# Side-chain replacements in a nanobody against an Oenococcus oeni MmcQ/YjbR protein

Target, an MmcQ/YjbR family DNA-binding protein from Oenococcus oeni: MTNISLKSRIEHFQDFGNHLPHAKVYYREDWETLYFDLAGKMFGVMSLNAADNATVTLKGQPEANATLCEMYRDISAGYHMNKKHWIFIKLSTDELSDQEIEKMIENSYSLVFSNLSLSIRKSFAKVK

Starting binder, a nanobody (VHH) of 118 residues: QVKLEESGGGLVQAGGSLRLSCAASGSLRGIMALGWFRQAPGKEREFVADIMTIGGETYYADSVKGRFTIYRDNYKNTVYLQMNSLKPEDTAVYYCNAYHPSKREDYWGQGTQVTVSS

Predicted complex (target, then binder):
């Protein structure tokens, strides 16, 4: 995958994340990464720079994550946010479609959303 | 660059408790997580627990969940690992770790020995 195509993919997933209800995807200087934010909670991080080692890191159920890591060379267990709950996805992948990665982003969002306090979840339904 | 110094290791009987400390100095710029790994003789280094530097979310290995607690002090320069209900299987060198996601780099302390006798 070219760096131009990879840059477009990164921008696409940033835009996709920004369109999830109440979510924001923005660059964090303190972590030097794109941060997927839902009510102050992380549901992902993504490389800003379009390099061969660029990744998106997403939350998933431990059993599903284990299956994904077995199925795909371009998916690996997270190092530093509990290996069972987080996966790295290589963004230069030709194994995974954009739609498959979008579904994984949505799943990470949904897991974090379900763990928000009831008060926060009610406030989102009221505004929506 | 971040520097990490562990303390608090020692010899303890099974069922006992220890608290490990990790003093972080230097710049925490780019550091997403601070945490603990351990390495028993003849085994690979394994994840124990970490805490996100923003938001404070914590994660635990299944083998320590419910027994170990990771937390930071009010000034966020020291990370603690409270280890309760210790088992001989917890015997290892415990390493403090800092993770920089953009560099994909780990920074390690020197390690502190924890020995749990039966």
């Amino acid at each position: 995958m070219t760096n131009i195509s990879l840059k477009s993919r990164i921008e696409h997933f940033q835009d996709f994340g920004n369109h999830l209800p109440h979510a924001k995807v923005y660059y964090r200087e303190d972590w030097e990464t794109l941060y997927f934010d839902l009510a102050g909670k992380m549901f992902g991080v993504m490389s800003l720079n379009a390099a061969d080692n660029a990744t998106v890191t997403l939350k998933g159920q431990p059993e599903a994550n284990a299956t994904l890591c077995e199925m795909y060379r371009d998916i690996s267990a997270g190092y530093h946010m509990n290996k069972k709950h987080w996966i790295f996805i290589k963004l230069s992948t030709d194994e995974l479609s954009d739609q498959e990665i979008e579904k994984m982003i949505e799943n990470s969002y949904s897991l974090v959303f379900s763990n928000l306090s009831l008060s926060i979840r009610k406030s989102f339904a009221k505004v929506k | 660059q971040v520097k990490l110094e562990e303390s608090g290791g020692g010899l303890v009987q099974a069922g006992g408790s220890l608290r490990l400390s990790c003093a972080a100095s230097g710049s925490l710029r780019g550091i997403m997580a601070l945490g603990w790994f351990r390495q028993a003789p003849g085994k690979e280094r394994e994840f124990v627990a970490d805490i996100m530097t923003i938001g404070g979310e914590t994660y635990y290995a299944d083998s320590v969940k419910g027994r170990f607690t990771i937390y930071r002090d009010n000034y966020k320069n020291t990370v603690y690992l409270q280890m309760n209900s210790l088992k001989p299987e917890d015997t290892a060198v415990y390493y403090c770790n800092a993770y920089h996601p953009s560099k994909r780099e780990d920074y390690w302390g020197q390690g502190t020995q924890v020995t749990v006798s039966s």

The site spans two loop regions of the target and nearby strand and helix residues. In one region, Trp31 sits among the acidic Glu29, Asp30 and Glu32. In the other, His80 leads into the helical Met81 and Asn82. The starting binder engages this surface with all three CDRs and some framework residues.

Numbering is sequential along each chain and follows no antibody scheme. Each candidate is built on, and compared with, the best design so far, called the template. All structures and binding effects here are computed estimates that await experimental confirmation.

## p.Gly30Leu

When you put p.Gly30Leu into the binder, predicted affinity for the target holds. In CDR1, Gly30 makes a backbone-to-backbone hydrogen bond with target Asp30, whereas leucine rests against that residue. Binder Met32 and Met52 gain contact with target Met42, but binder Arg29 loses both salt bridges and binder Thr53 loses its hydrogen bond to target Trp31. New packing may offset the lost polar contacts. The template keeps glycine.

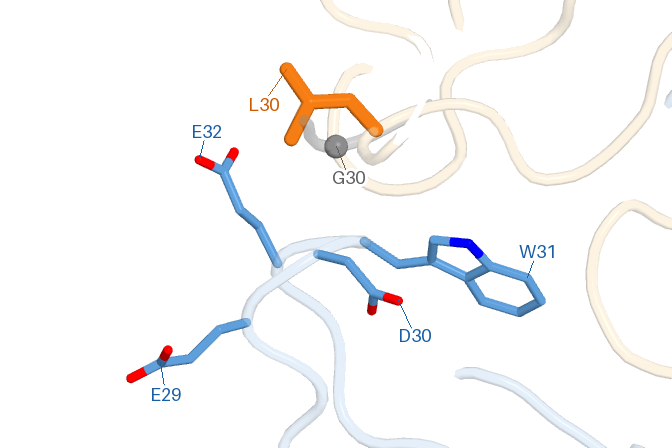
The p.Gly30Leu replacement, with the old residue in gray, the new one in orange, and target Glu29, Asp30, Trp31 and Glu32 in blue. Dashes in these pictures mark polar contacts in a single prediction; only those that persist from model to model count as bonds in the text.

## p.Ile54Leu + p.Tyr59Arg

Taken as a pair, p.Ile54Leu + p.Tyr59Arg is predicted to bind less tightly than the template. Both positions lie in CDR2. Ile54 lies against target Arg28, Asp30 and Trp31, and Tyr59 against target Met81 and Asn82. The candidate cannot be placed reliably on the target, so its contacts are unknown. Neither replacement can be blamed individually, and both are dropped.

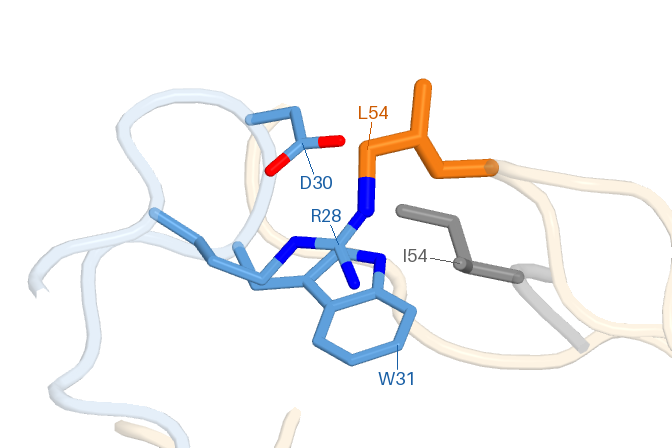
The p.Ile54Leu replacement beside target Arg28, Asp30 and Trp31.

## p.Ala33Leu + p.Met52Leu

With p.Ala33Leu + p.Met52Leu, modelled binding goes up. Ala33 in CDR1 has no lasting contact with the target, but leucine reaches target His80 and Met81. In CDR2, Leu52 retains methionine's contact with target Trp31 and gives up the one with Met81. The larger side chain at 33 plausibly fills unused space, although the gain belongs to the pair. Both enter the template.

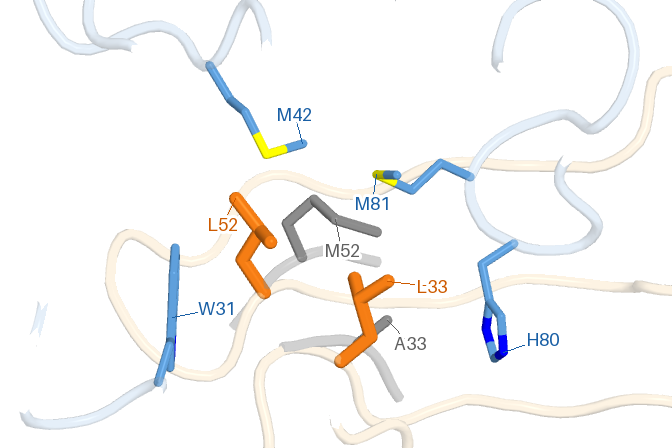
The p.Ala33Leu and p.Met52Leu replacements with target Trp31, Met42, His80 and Met81.

## p.Arg29Glu + p.Tyr99Phe

In models of the complex, the p.Arg29Glu + p.Tyr99Phe candidate binds less favorably than the template. Binder Arg29 in CDR1 forms salt bridges with target Glu29 and Glu32. Glutamate removes these and puts a negative charge near target Glu32. In CDR3, Phe99 preserves tyrosine's contact with target His80 and adds target Phe88. Charge repulsion is a likely cause, but the two replacements are not tested separately. Neither is kept.

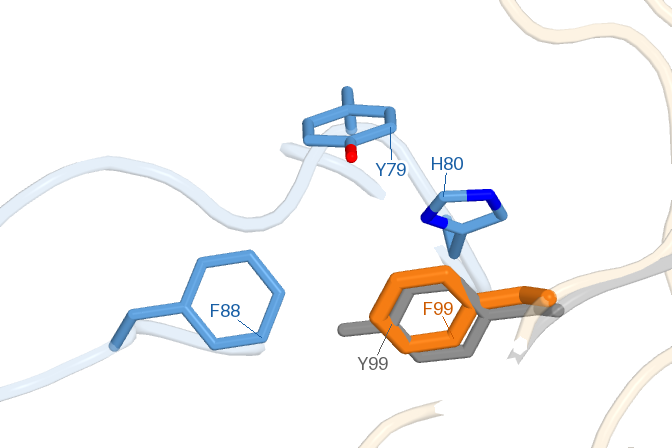
The p.Tyr99Phe replacement with target Tyr79, His80 and Phe88.

## p.Tyr99Ile

Set p.Tyr99Ile against the template, and the candidate is the weaker predicted binder. Tyr99 in CDR3 sits against target His80, and with isoleucine no dependable binding arrangement emerges. A flat aromatic ring may suit the histidine better than a shorter, branched side chain, though there are no new contacts to check this against. Tyr99 stays.

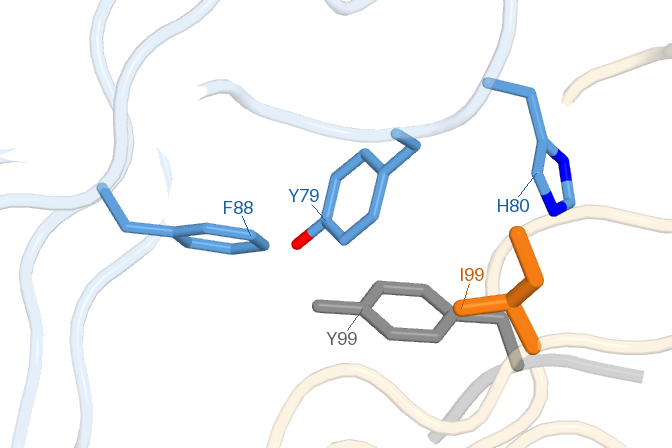
The p.Tyr99Ile replacement near target Tyr79, His80 and Phe88.

## p.Leu28Met + p.Leu52Met

When you put p.Leu28Met + p.Leu52Met into the binder, computed affinity stays about the same. Position 28 in CDR1 only grazes target Asp30 with either side chain. In CDR2, Met52 keeps the contact with target Trp31 and adds target Met42. Position 52 thus seems to accept either residue, which hints, without proving it, that binder Leu33 supplies the earlier gain. The template is unchanged.

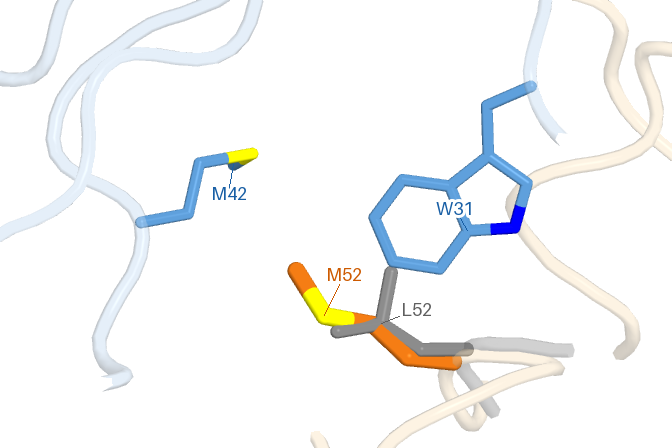
The p.Leu52Met replacement with target Trp31 and Met42.

## p.Leu52Gly

Taken alone, p.Leu52Gly is expected to bind far less tightly than the template. Glycine removes the CDR2 side chain that meets target Trp31, and the candidate's position on the target becomes uncertain. Lost hydrophobic cover for the indole ring is a reasonable explanation, and a floppier loop could add to the cost. Leu52 is retained.

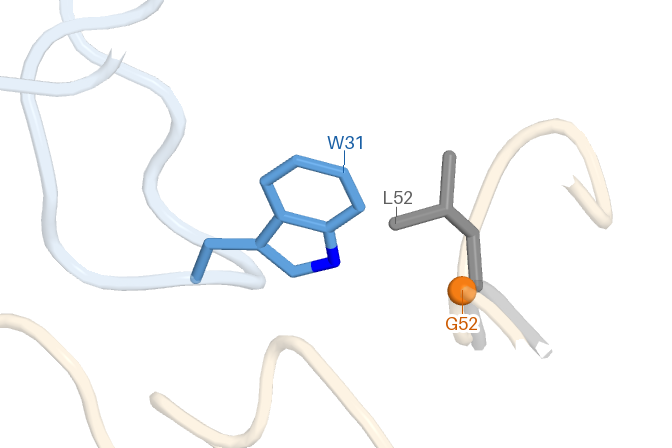
The p.Leu52Gly replacement beside target Trp31.

## p.Ile54Leu + p.Asp106Thr

With p.Ile54Leu + p.Asp106Thr, predicted binding goes down. Leu54 in CDR2 keeps isoleucine's contacts with target Asp30 and Trp31 and also reaches Arg28. In CDR3, Asp106 hydrogen-bonds to target Tyr79 and His80, while threonine bonds only to His80. Binder Arg104 also loses contact with target Phe88.

These losses may outweigh the new contacts, which include binder Phe47 and Tyr60 meeting target Asn82, but the cost cannot be assigned to either replacement. The pair is discarded.

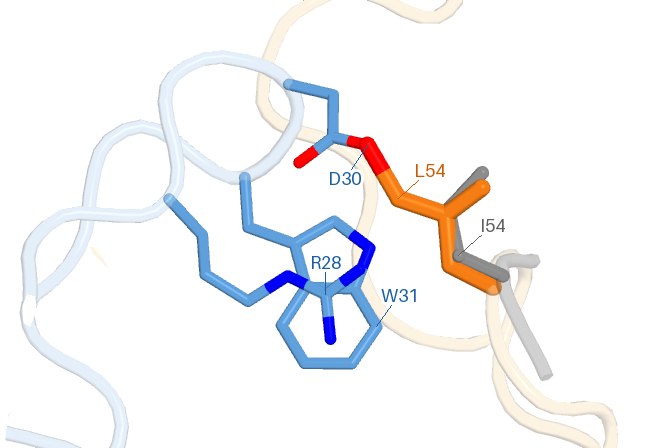
The p.Ile54Leu replacement with target Arg28, Asp30 and Trp31.

## p.Ile31Pro

In the modelled complex, p.Ile31Pro binds less favorably than the template. Ile31 in CDR1 only brushes target Asp30 and Trp31. With proline, the binder docks differently, and Pro31 meets target Val45 and Phe88. Proline restricts the backbone and lacks an amide hydrogen, so it may reshape the loop even from a position with little direct contact. The template keeps Ile31.

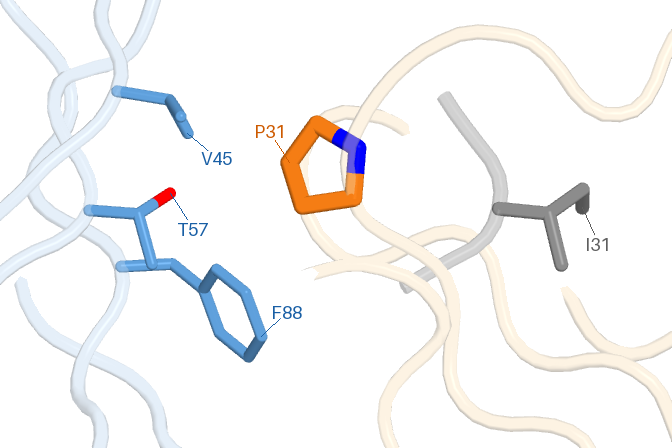
The p.Ile31Pro replacement with target Val45, Thr57 and Phe88, showing the old binder laid onto the new pose.

## p.Ile54Tyr

Between p.Ile54Tyr and the template, the candidate is predicted to bind tighter. Ile54 in CDR2 touches target Asp30 and Trp31, whereas tyrosine lies against target Arg28, Trp31 and Tyr35. Binder Met32 also gains contact with target Val45. An aromatic ring probably suits these neighbors, since two offer rings of their own and arginine offers a flat, charged group. Tyr54 joins the template.

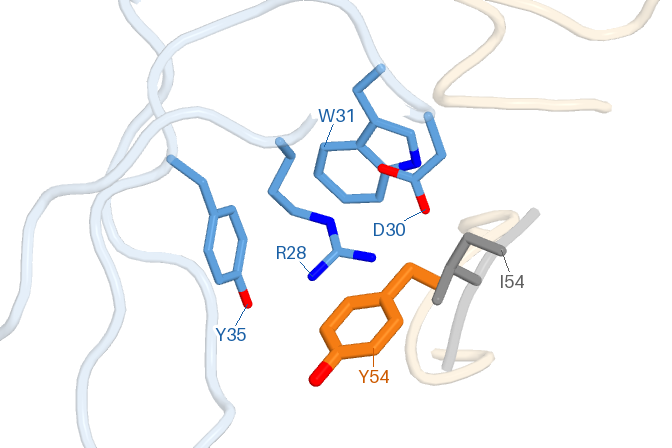
The p.Ile54Tyr replacement among target Arg28, Asp30, Trp31 and Tyr35.

## p.Pro101Ile

When you put p.Pro101Ile into the binder, predicted affinity rises. Both residues at this CDR3 position contact target Thr33. Elsewhere, binder Met32 gains target Met81, while binder His100 loses its hydrogen bond and packing with target Glu32. These contacts do not clearly explain the gain, though removing proline's constraint might let the loop settle better. Ile101 is carried forward.

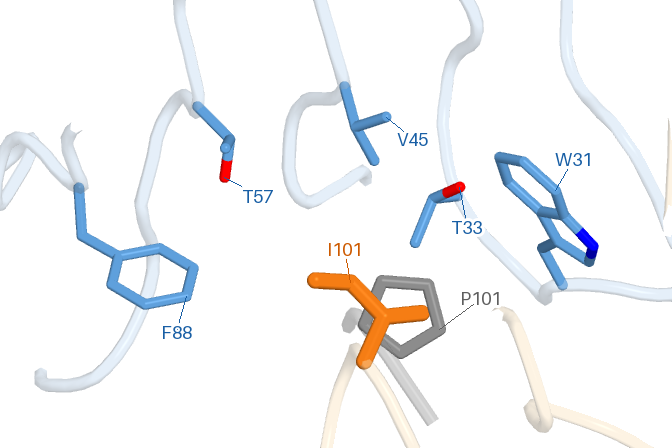
The p.Pro101Ile replacement with target Trp31, Thr33, Val45, Thr57 and Phe88.

## p.Leu52Val

On its own, p.Leu52Val is expected to bind much less tightly than the template. Leu52 in CDR2 now touches target Trp31 and Met42, and valine reaches only Trp31. New contacts from binder Met32 to target Met42 and from binder Ser102 to the target Trp31 backbone apparently fail to compensate. Together with the glycine and methionine results, this suggests that position 52 needs reach as well as hydrophobicity. Leucine stays.

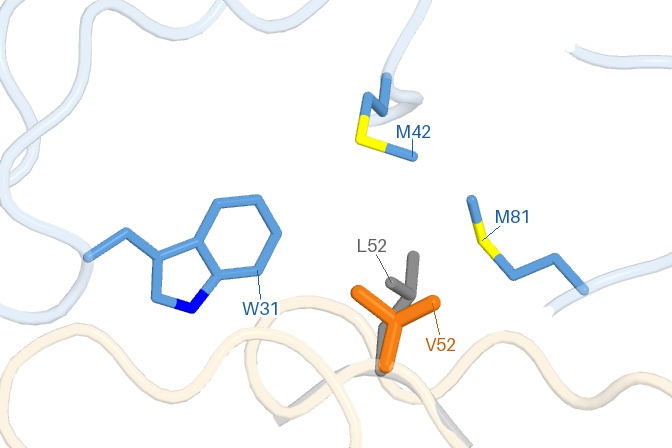
The p.Leu52Val replacement with target Trp31, Met42 and Met81.

## p.His100Asn

With p.His100Asn, computed binding goes up. His100 in CDR3 has only a marginal contact with target Glu32 in this template, and asparagine has no persistent target contact. Nearby, binder Ser102 gains packing against that glutamate. The smaller residue may help indirectly, by letting the loop sit closer. Asn100 becomes part of the template.

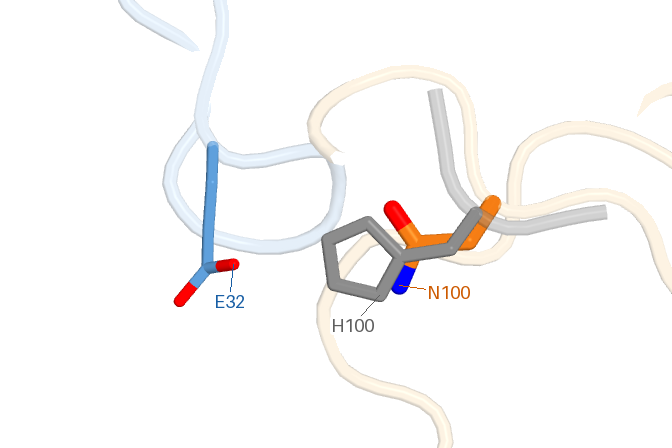
The p.His100Asn replacement near target Glu32.

## p.Tyr54Ile

In models of the complex, p.Tyr54Ile binds less favorably than the template. Restoring isoleucine in CDR2 preserves contact with target Arg28, Trp31 and Tyr35 and adds Asp30. Binder Ile31 also gains a backbone hydrogen bond to target Trp31. The list of partners therefore does not explain the loss. Tyrosine is now favored in two backgrounds, which suggests that the fit of its ring matters, and it is retained.

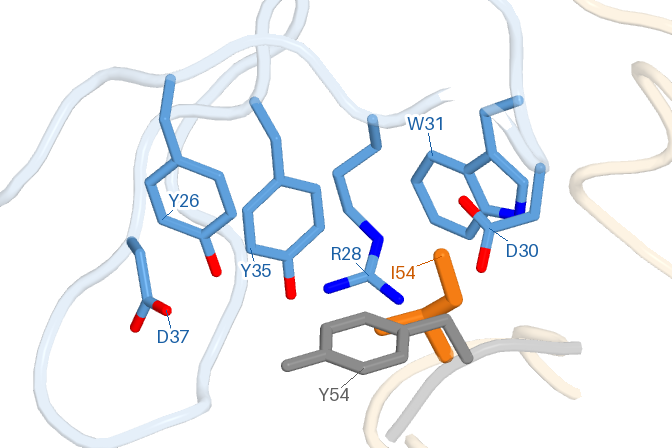
The p.Tyr54Ile replacement with target Tyr26, Arg28, Asp30, Trp31, Tyr35 and Asp37.

## p.Thr53Ile

Set p.Thr53Ile against the template, and the candidate's predicted binding is far weaker. Thr53 in CDR2 hydrogen-bonds to target Trp31, while isoleucine lacks the hydroxyl and finds no stable target contact. Neighboring binder Tyr54 loses target Arg28, Trp31 and Tyr35 and touches Asp30 instead. Threonine thus appears both to make its own bond and to position the tyrosine. The replacement is dropped.

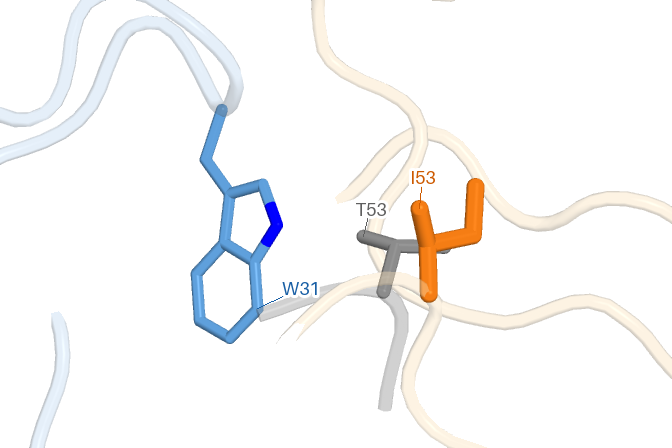
The p.Thr53Ile replacement beside target Trp31.

## The final design

The best design carries p.Ala33Leu + p.Met52Leu + p.Ile54Tyr + p.His100Asn + p.Pro101Ile. It is predicted to bind far better than the starting nanobody, and its interface is modelled with confidence.

Final sequence: QVKLEESGGGLVQAGGSLRLSCAASGSLRGIMLLGWFRQAPGKEREFVADILTYGGETYYADSVKGRFTIYRDNYKNTVYLQMNSLKPEDTAVYYCNAYNISKREDYWGQGTQVTVSS

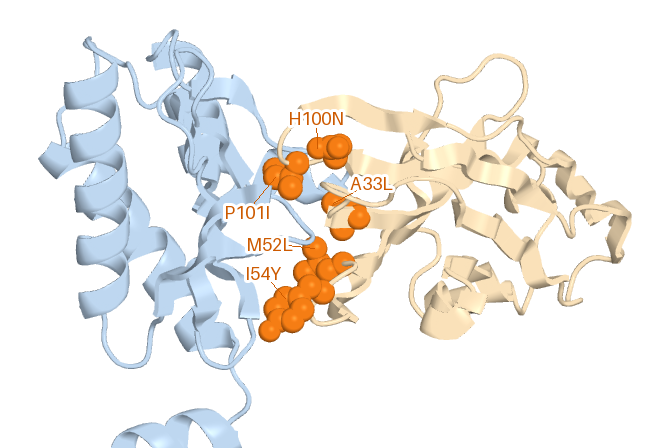
The whole final complex, with the target in pale blue, the binder in pale orange, and side chains that differ from the start as orange spheres.

## What this target wants from a binder

The predictions favor a binder that surrounds target Trp31. Alongside binder Met32, this calls for a long hydrophobic side chain at 52 (leucine, or apparently methionine), a hydrogen-bonding threonine at 53, and a tyrosine at 54 that also meets target Arg28 and Tyr35.

Around target Tyr79 and His80, the favored design supplies packing from Leu33 and the aromatic Phe37 and Tyr99, with hydrogen bonds from binder Asn97 and Asp106 to the histidine. Target Glu32 is met by the positive charge of binder Arg29 and a hydrogen bond from binder Ser102. In CDR3, the predictions prefer isoleucine to proline at 101 and, with that in place, asparagine to histidine at 100.

They argue most strongly against shortening binder residue 52 to valine or glycine, or exchanging Thr53 for isoleucine. Proline at binder position 31 and isoleucine in place of Tyr54 or Tyr99 are also disfavored. An acidic residue at binder position 29 and the loss of Asp106 deserve caution, although each is seen only alongside another replacement.